# Substitutions in a nanobody designed against a flavin reductase family protein

The target was a flavin reductase family protein from Eubacteriales.

Target sequence: MHTFQKKDKTVLTMNPFDKIGKQWMLITSGDEDKANTMTASWGGVGVLWGSDVVYIFVRQSRYTKEFIDKTGHFSISFLGEEYRKALQHLGTVSGRDGDKISEAGVSVAYENGIPYIDEAELVLTCTALSATDITMDQMLDAEIEPKWYADGDLHTMYVGKIEEILVR

Starting nanobody, numbered sequentially along the chain: QVQLVESGGGLVQAGGSLRLSCAASGSTEDIAIMGWYRQAPGKQRELVATISVLDIIKYADSVKGRFTISRDNAKNTVYLQMNSLKPEDTAVYYCRHDLWRGGMFEDYWGQGTQVTVSS

Folding the sequences together gives this model.
Amino acid sequence: MHTFQKKDKTVLTMNPFDKIGKQWMLITSGDEDKANTMTASWGGVGVLWGSDVVYIFVRQSRYTKEFIDKTGHFSISFLGEEYRKALQHLGTVSGRDGDKISEAGVSVAYENGIPYIDEAELVLTCTALSATDITMDQMLDAEIEPKWYADGDLHTMYVGKIEEILVR
Amino acid sequence: QVQLVESGGGLVQAGGSLRLSCAASGSTEDIAIMGWYRQAPGKQRELVATISVLDIIKYADSVKGRFTISRDNAKNTVYLQMNSLKPEDTAVYYCRHDLWRGGMFEDYWGQGTQVTVSS
């Protein structure tokens, strides 16, 4: 049984390099019929179009992308260190191949119809404001494509408006 | 950055047993799935068994009940115990590890070890 308190965005006093890049996050999307999650270590927080936003990057091949595109929303969940192996698992297996959420020992909960991971310490629920496909012809650094995109599986960048912040 | 070394292959009579080992070295902390594949002459490489960092195990139907995958975290080693071997198990067996690292999936393969089962 996990409980959260809704908090003002001022509680986001995090170092995003540590929180996103080292603690990692679960990007969750779907509806009450079905939800999917994936581990991500790329992203950001900021201000755009007059809103407090997150920036997430989802490979175009990932199952979670289909859920974001269908529903127009997602959540970001940060979990404690005891879930590190769960995050490794969720980052490598596909939800197409089975119930990876249950396998990882985590569960889905909902806030205003947006799925999130109940075991999180911090949850940001988001509405997708834009989806921008990354393309190689705009890369100014020639090392990016061979290092990160040799297989041609590019990212879509989503800008998400932060709707609710849940803290436990 | 991860190197995989298999051992334990060889020639064995049908009905016999072998134990394969795969030792991992290098940057092993991001390994999420460990497993064994095999390739018989003239055939495609096929999955034999996997074990995840959460100890979730999957087997190919052709080896269920005969093969057992396990691991030793202290030694960074994954094992495949192969019992009741059949001539159709003859193949080169490859160790594979999947890593999630910096938003990218990476896979590493060993050089392979030959298993030959004679009738």
């Amino acid at each position: 049984m996990h409980t959260f308190q809704k908090k003002d965005k001022t509680v986001l006093t995090m170092n995003p390099f540590d929180k996103i890049g080292k603690q990692w996050m679960l990007i969750t999307s779907g509806d009450e019929d079905k939800a999917n999650t994936m581990t991500a270590s790329w992203g950001g927080v900021g201000v755009l179009w007059g809103s407090d936003v997150v920036y997430i990057f989802v490979r175009q091949s990932r199952y979670t992308k289909e859920f974001i595109d269908k529903t127009g929303h997602f959540s970001i969940s940060f979990l404690g260190e005891e879930y590190r192996k769960a995050l490794q698992h969720l980052g490598t297996v596909s939800g197409r191949d089975g119930d990876k959420i249950s396998e990882a020992g985590v569960s889905v909960a909902y806030e205003n119809g947006i799925p999130y991971i109940d075991e999180a310490e911090l949850v940001l629920t988001c509405t997708a404001l834009s989806a921008t496909d990354i393309t190689m012809d705009q890369m100014l650094d020639a090392e990016i494509e061979p290092k990160w995109y040799a297989d041609g599986d590019l990212h879509t960048m989503y800008v998400g408006k932060i709707e609710e912040i849940l803290v436990r | 950055q991860v190197q995989l070394v298999e051992s334990g292959g060889g020639l064995v009579q049908a009905g016999g047993s072998l134990r394969l080992s795969c030792a991992a070295s290098g940057s092993t902390e991001d390994i999420a799935i460990m497993g064994w594949y095999r390739q018989a002459p003239g055939k495609q490489r096929e999955l034999v068994a996997t074990i995840s960092v959460l100890d979730i195990i999957k087997y190919a139907d052709s080896v269920k009940g005969r093969f057992t995958i396990s691991r030793d975290n202290a030694k960074n080693t994954v094992y495949l115990q192969m019992n009741s071997l059949k001539p159709e198990d003859t193949a080169v067996y490859y160790c594979r590890h999947d890593l999630w690292r910096g938003g990218m999936f990476e896979d590493y393969w060993g050089q392979g070890t030959q298993v030959t089962v004679s009738s």

All structures, and every verdict on whether binding rose, fell or held, came from computation rather than measurement.

## 1. D30E, L54F and W100L

In the starting nanobody, D30 of CDR1 grazed target Q88, and L54 of CDR2 packed against target K85, A86, H89 and A104. W100 of CDR3 lay against target W24, T39, A40, S41, G91 and T92 and hydrogen-bonded to the G91 backbone.

Under these substitutions, predicted affinity fell sharply, and the starting sequence remained the working design. The mutant could not be placed confidently on the target. Leucine lacks tryptophan's broad ring and hydrogen-bond donor, and phenylalanine may have crowded the site at 54, but neither effect was isolated.

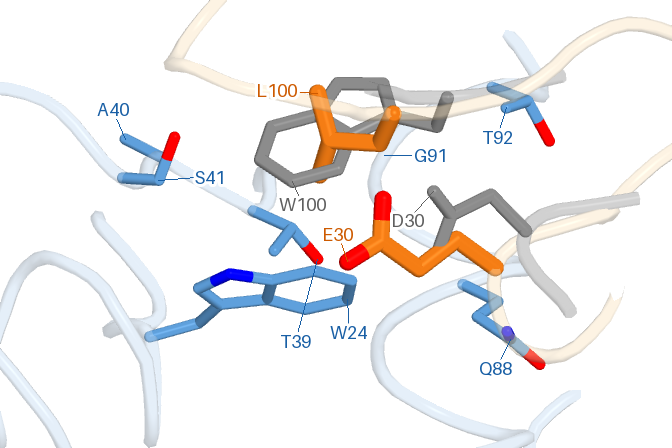
W100L and D30E near target W24, T39, Q88, G91 and T92, with old side chains gray, new ones orange and target residues blue. Here and below, any dashes link polar atoms that lie close in one sampled model; the text counts only contacts that most of the models share.

## 2. I31L and I56R

Nanobody I31 only brushed target Q88, whereas I56 of CDR2 rested on target H89 and E103.

Under this pair, modelled binding was far worse, and the mutant was discarded. No reliable pose emerged. Arginine might have been expected to pair with target E103, but its long, charged side chain may have been a poor replacement for compact packing. I31L could also have contributed.

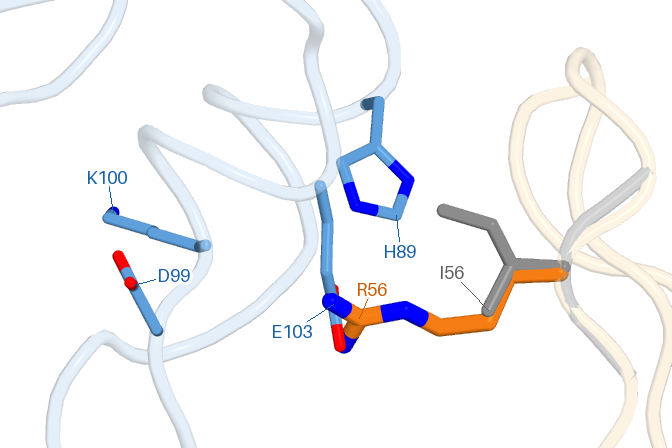
I56R, laid onto the earlier design's pose, near target H89, D99, K100 and E103.

## 3. G102Q and F105L

In CDR3, G102 made a backbone hydrogen bond to target W42, and F105 packed on target T92.

The two substitutions enhanced predicted affinity, and the mutant became the working design. Nanobody Q102 kept the backbone bond and added packing on target W148, while L105 still met T92. Nanobody W100 lost its bond to target G91. Giving position 102 a side chain that could reach an aromatic surface plausibly helped, although the leucine may have shared the credit.

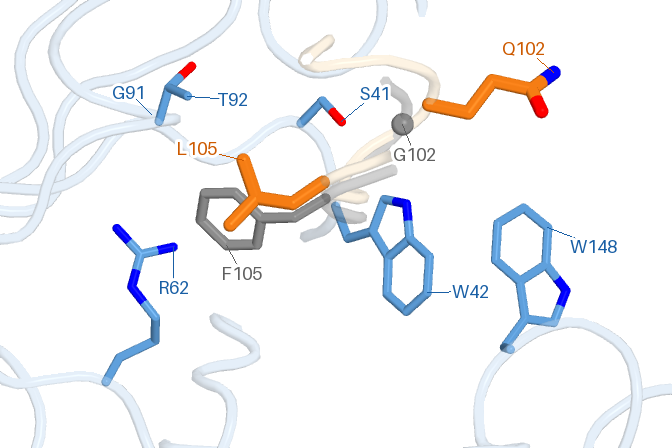
G102Q and F105L near target W42, T92 and W148.

## 4. D30A and L105Q

Nanobody D30 lay at the fringe of target Q88, and L105 sat against target T92.

Computed binding was essentially unaltered, so the working design stood. The new A30 remained marginal, and Q105 preserved the T92 contact. Apparently position 30 did not need its charge, and position 105 could accept a neutral polar group.

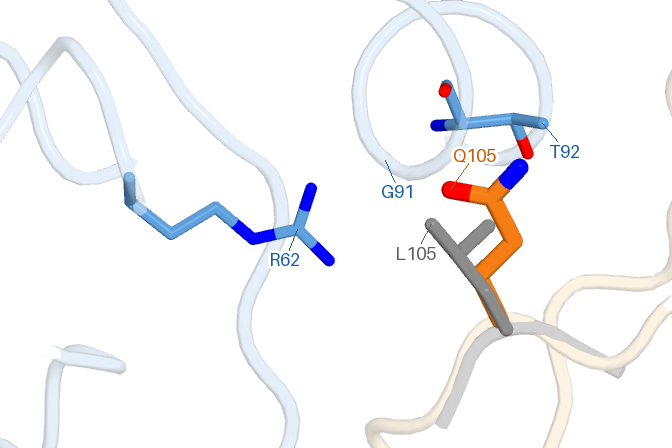
L105Q near target R62, G91 and T92.

## 5. I33Y and L105E

In the working design, I33 of CDR1 packed on target T92 and V93, and L105 also touched T92.

These substitutions yielded a looser predicted binder, which was set aside. Nanobody Y33 retained only V93, and E105 traded T92 for a salt bridge with target R62. Elsewhere, nanobody K58 gained a hydrogen bond to the backbone of target D97, and Q102 lost target W148. The new polar contacts probably failed to repay the lost packing, since exposed charges already interact well with water.

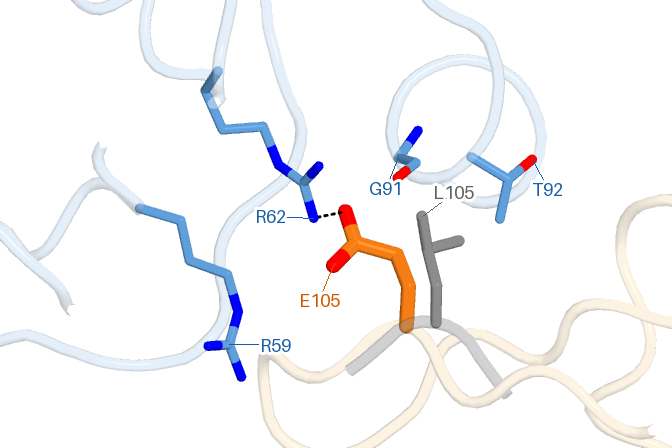
L105E near target R59, R62, G91 and T92.

## 6. T28I and E29D

In CDR1, T28 had no stable contact with the target, and E29 now only skimmed target Q88.

The changes seemed to do nothing to predicted binding and were not kept. Nanobody I28 found no partner, and D29 stayed at the edge of Q88. Both side chains presumably lay too far out to matter much.

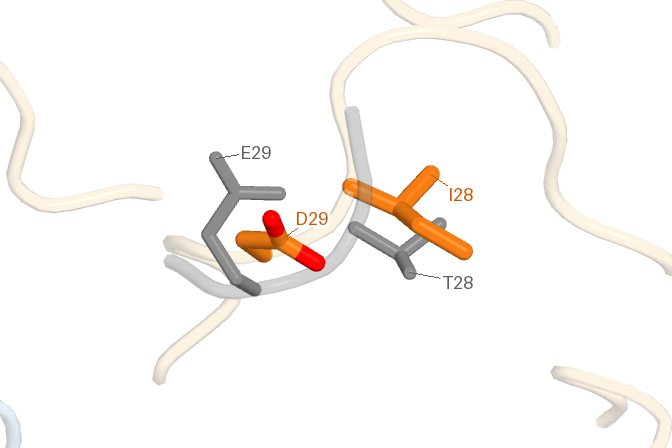
E29D and T28I, with no target residue near enough to be drawn.

## 7. I56Y and G103N

Nanobody I56 packed on target H89 and E103, while G103 bonded through its backbone to target S41.

Under these substitutions, predicted affinity held steady, and the working design was retained. Nanobody Y56 kept E103 but lost H89. N103 kept its backbone bond, added a hydrogen bond to the S41 backbone and packed on target W42. A gain in CDR3 may have offset a loss in CDR2, or both may have been minor.

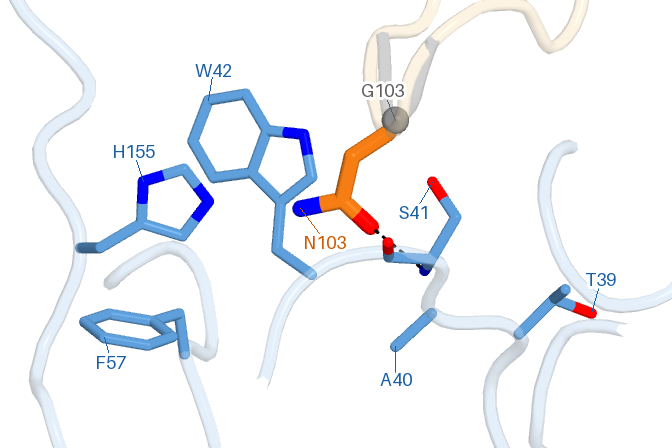
G103N near target A40, S41, W42 and F57.

## 8. I33L, Q102R and M104R

Nanobody I33 rested on target T92 and V93. Q102 and M104 both packed on target W148, and Q102 also made its backbone bond to target W42.

With all three substitutions, modelled binding was worse, and none was adopted. Nanobody L33 made only a glancing contact with T92, and R102 kept the W42 bond but left W148. R104 stayed on W148 and hydrogen-bonded to the backbone of target K147, while nanobody L54 lost target A86. Thinner packing was a likely cause, and added positive charge near target R59 and K147 may also have been unfavorable.

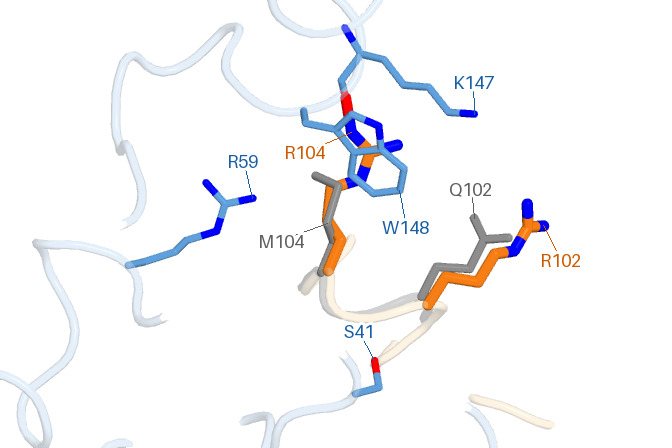
Q102R and M104R near target R59, K147 and W148.

## 9. L54M and Q102D

Nanobody L54 sat among target K85, A86, H89 and A104, and Q102 engaged target W42 and W148.

Applied together, the substitutions gave a binder predicted to match the working design, which stayed in place. Both new residues kept their predecessors' contacts. Nanobody K58 bonded to the backbone of target D97, and W100 regained packing on target S41 and its bond to G91, without net benefit. Methionine, flexible and close to leucine in size, could probably fill the same space.

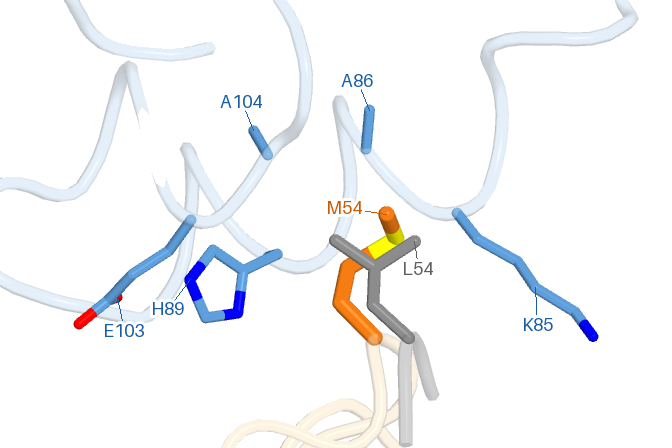
L54M near target K85, A86, H89 and A104.

## 10. E29D and L54G

Nanobody E29 was marginal to target Q88, while L54 occupied the patch formed by target K85, A86, H89 and A104.

The computed result was much weaker binding, and the mutant was dropped. Its position on the target was uncertain. Because E29D had been tolerated in mutant 6, L54G was the likely cause: glycine left no side chain to fill the patch.

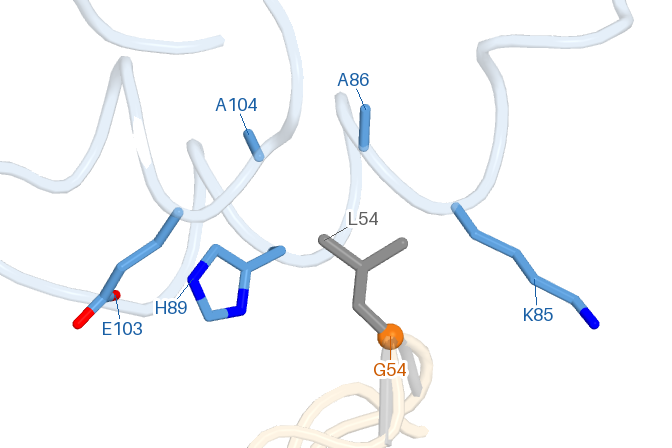
L54G, laid onto the earlier design's pose, near target K85, A86, H89 and A104.

## 11. I56V and D107P

Nanobody I56 lay on target H89 and E103, and D107 of CDR3 had no lasting target contact.

This pair yielded a tighter predicted binder, the new working design. Nanobody V56 kept both contacts, and P107 made none. Nanobody S52 now packed on target H89, and W100 packed on target Q88 and bonded to its backbone. Nanobody A32 lost target T92, and G103 lost its bond to target S41. The smaller valine may have let CDR2 settle differently, or proline may have stiffened CDR3; the two effects could not be separated.

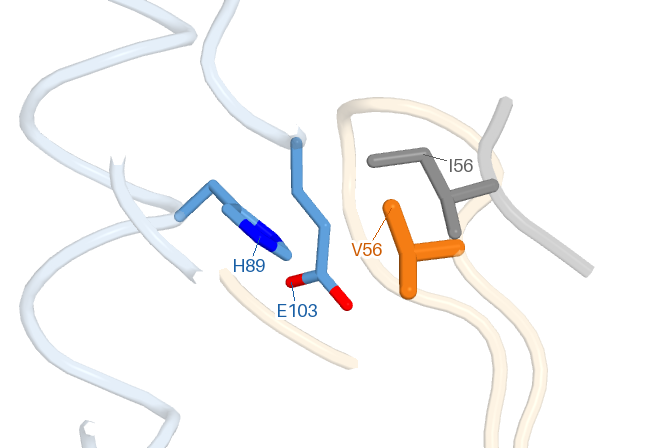
I56V beside target H89 and E103.

## 12. L54I and V56L

Nanobody L54 contacted target K85, A86, H89 and A104, with V56 alongside on H89 and E103.

The changes seemed to hurt predicted binding badly and were rejected. No dependable model of the complex was obtained. Both preserved hydrophobic character, so shape was the probable issue. Isoleucine branches closer to the backbone than leucine or methionine, which may not have suited position 54, although V56L could also have been responsible.

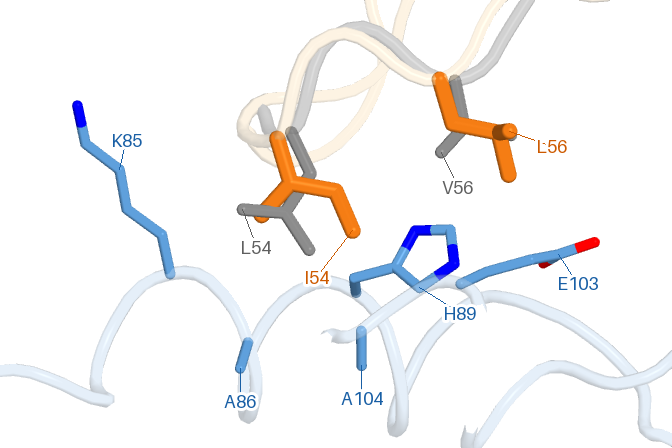
L54I and V56L near target K85, A86, H89, E103 and A104.

## 13. R101E, M104Q and L105A

In CDR3, R101 had no persistent partner, M104 packed on target W148 and L105 on target T92.

Under these substitutions, predicted affinity went up, and all three entered the working design. Nanobody Q104 kept W148 and hydrogen-bonded to target R59, A105 still reached T92, and E101 remained free. Nanobody A32 and I33 recovered packing on target T92 and V93, respectively, and K58 bonded to the backbone of target D97. Nanobody S52 lost its packing on H89, W100 its bond to Q88 and Q102 its bond to W42. The R59 bond and a more negative loop near target arginines were plausible contributors, neither tested alone.

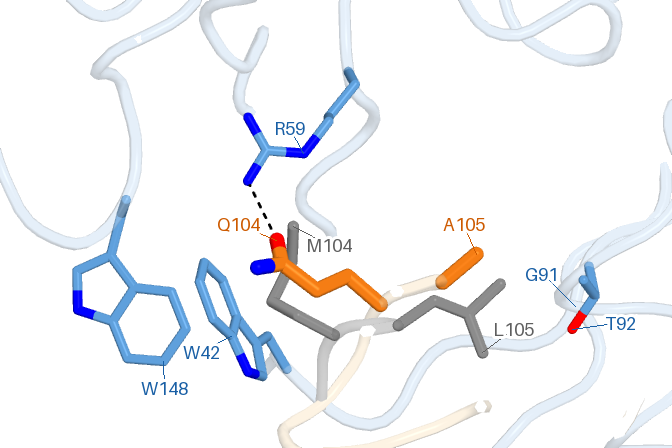
M104Q and L105A near target R59, T92 and W148.

## 14. G103D and E106N

Nanobody G103 by now only grazed target S41 and W42, and E106 made no regular contact.

Under this pair, modelled binding was better, and the mutant became the working design. Nanobody D103 restored the backbone bond to S41, hydrogen-bonded to the backbones of S41 and W42, and packed on W42. N106 stayed clear of the target, and nanobody Q104 lost target W148. A carboxylate is well suited to accepting bonds from backbone NH groups, which may explain why this mutant advanced when the one carrying N103 did not. The accompanying substitutions differed, however.

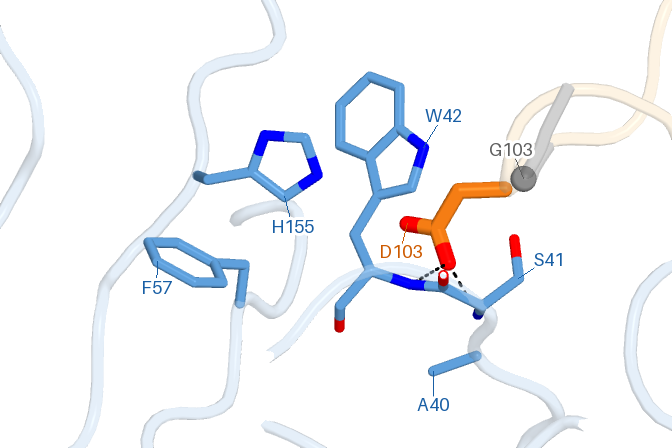
G103D near target A40, S41, W42 and F57.

## 15. D30T and V53W

Nanobody D30 brushed target Q88, and V53 of CDR2 packed on target K85.

The substitutions greatly reduced predicted affinity and were not carried forward. Nanobody T30 remained peripheral and W53 still met K85, but S52 lost a hydrogen bond it had been making to target H89. Since position 30 had tolerated alanine, the bulky tryptophan was the likelier cause, though the contacts hardly explained so large a drop.

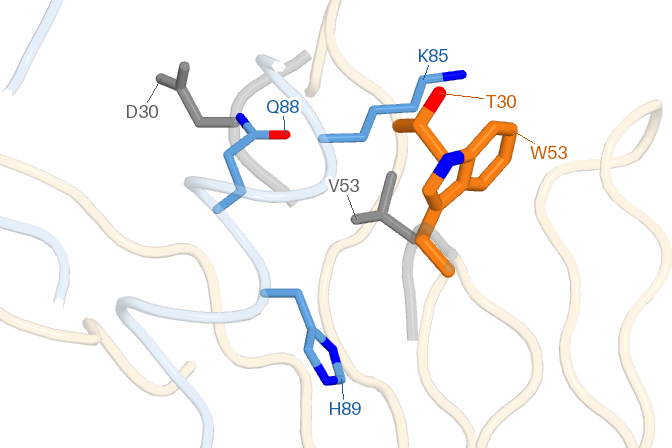
V53W and D30T near target K85, Q88 and H89.

## The final design and the target's preferences

Mutant 14 was the best overall, with a confidently modelled interface and far better predicted binding than the start. It carried I56V, R101E, G102Q, G103D, M104Q, F105A, E106N and D107P.

Final sequence: QVQLVESGGGLVQAGGSLRLSCAASGSTEDIAIMGWYRQAPGKQRELVATISVLDVIKYADSVKGRFTISRDNAKNTVYLQMNSLKPEDTAVYYCRHDLWEQDQANPYWGQGTQVTVSS

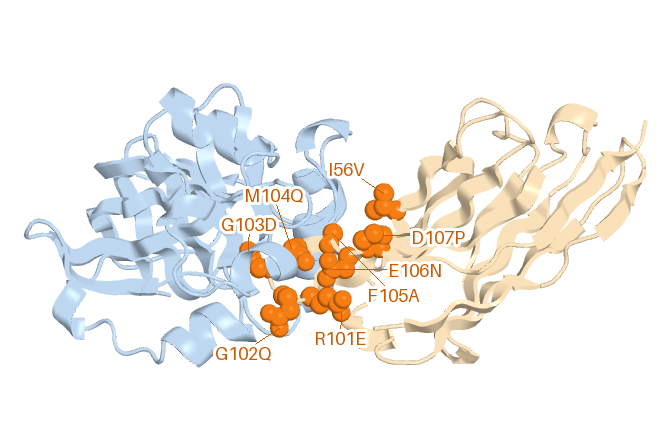
The final complex, with the target pale blue, the nanobody pale orange and side chains that differ from the start as orange spheres.

The predictions favored a close fit between CDR2 and the helical surface around target K85, A86 and H89. This meant leucine or methionine at nanobody position 54, valines at 53 and 56, and S52 bonding to H89. In CDR1, they favored isoleucine at 33 against target T92 and V93, while positions 28 to 30 tolerated some change.

In CDR3, they favored keeping tryptophan at 100 against target W24, T39, Q88 and G91, although its only replacement came with other substitutions. They also favored glutamine or aspartate at 102 on target W148, aspartate at 103 against the S41–W42 backbone, glutamine at 104 for R59, and an uncharged residue, even alanine, at 105 on T92.

With the caveat that substitutions were tested in groups, the predictions disfavored removing or reshaping the side chain at nanobody position 54 (methionine excepted), adding bulk at 53, placing arginine at 56, 102 or 104, and giving up packing on target T92 for a salt bridge.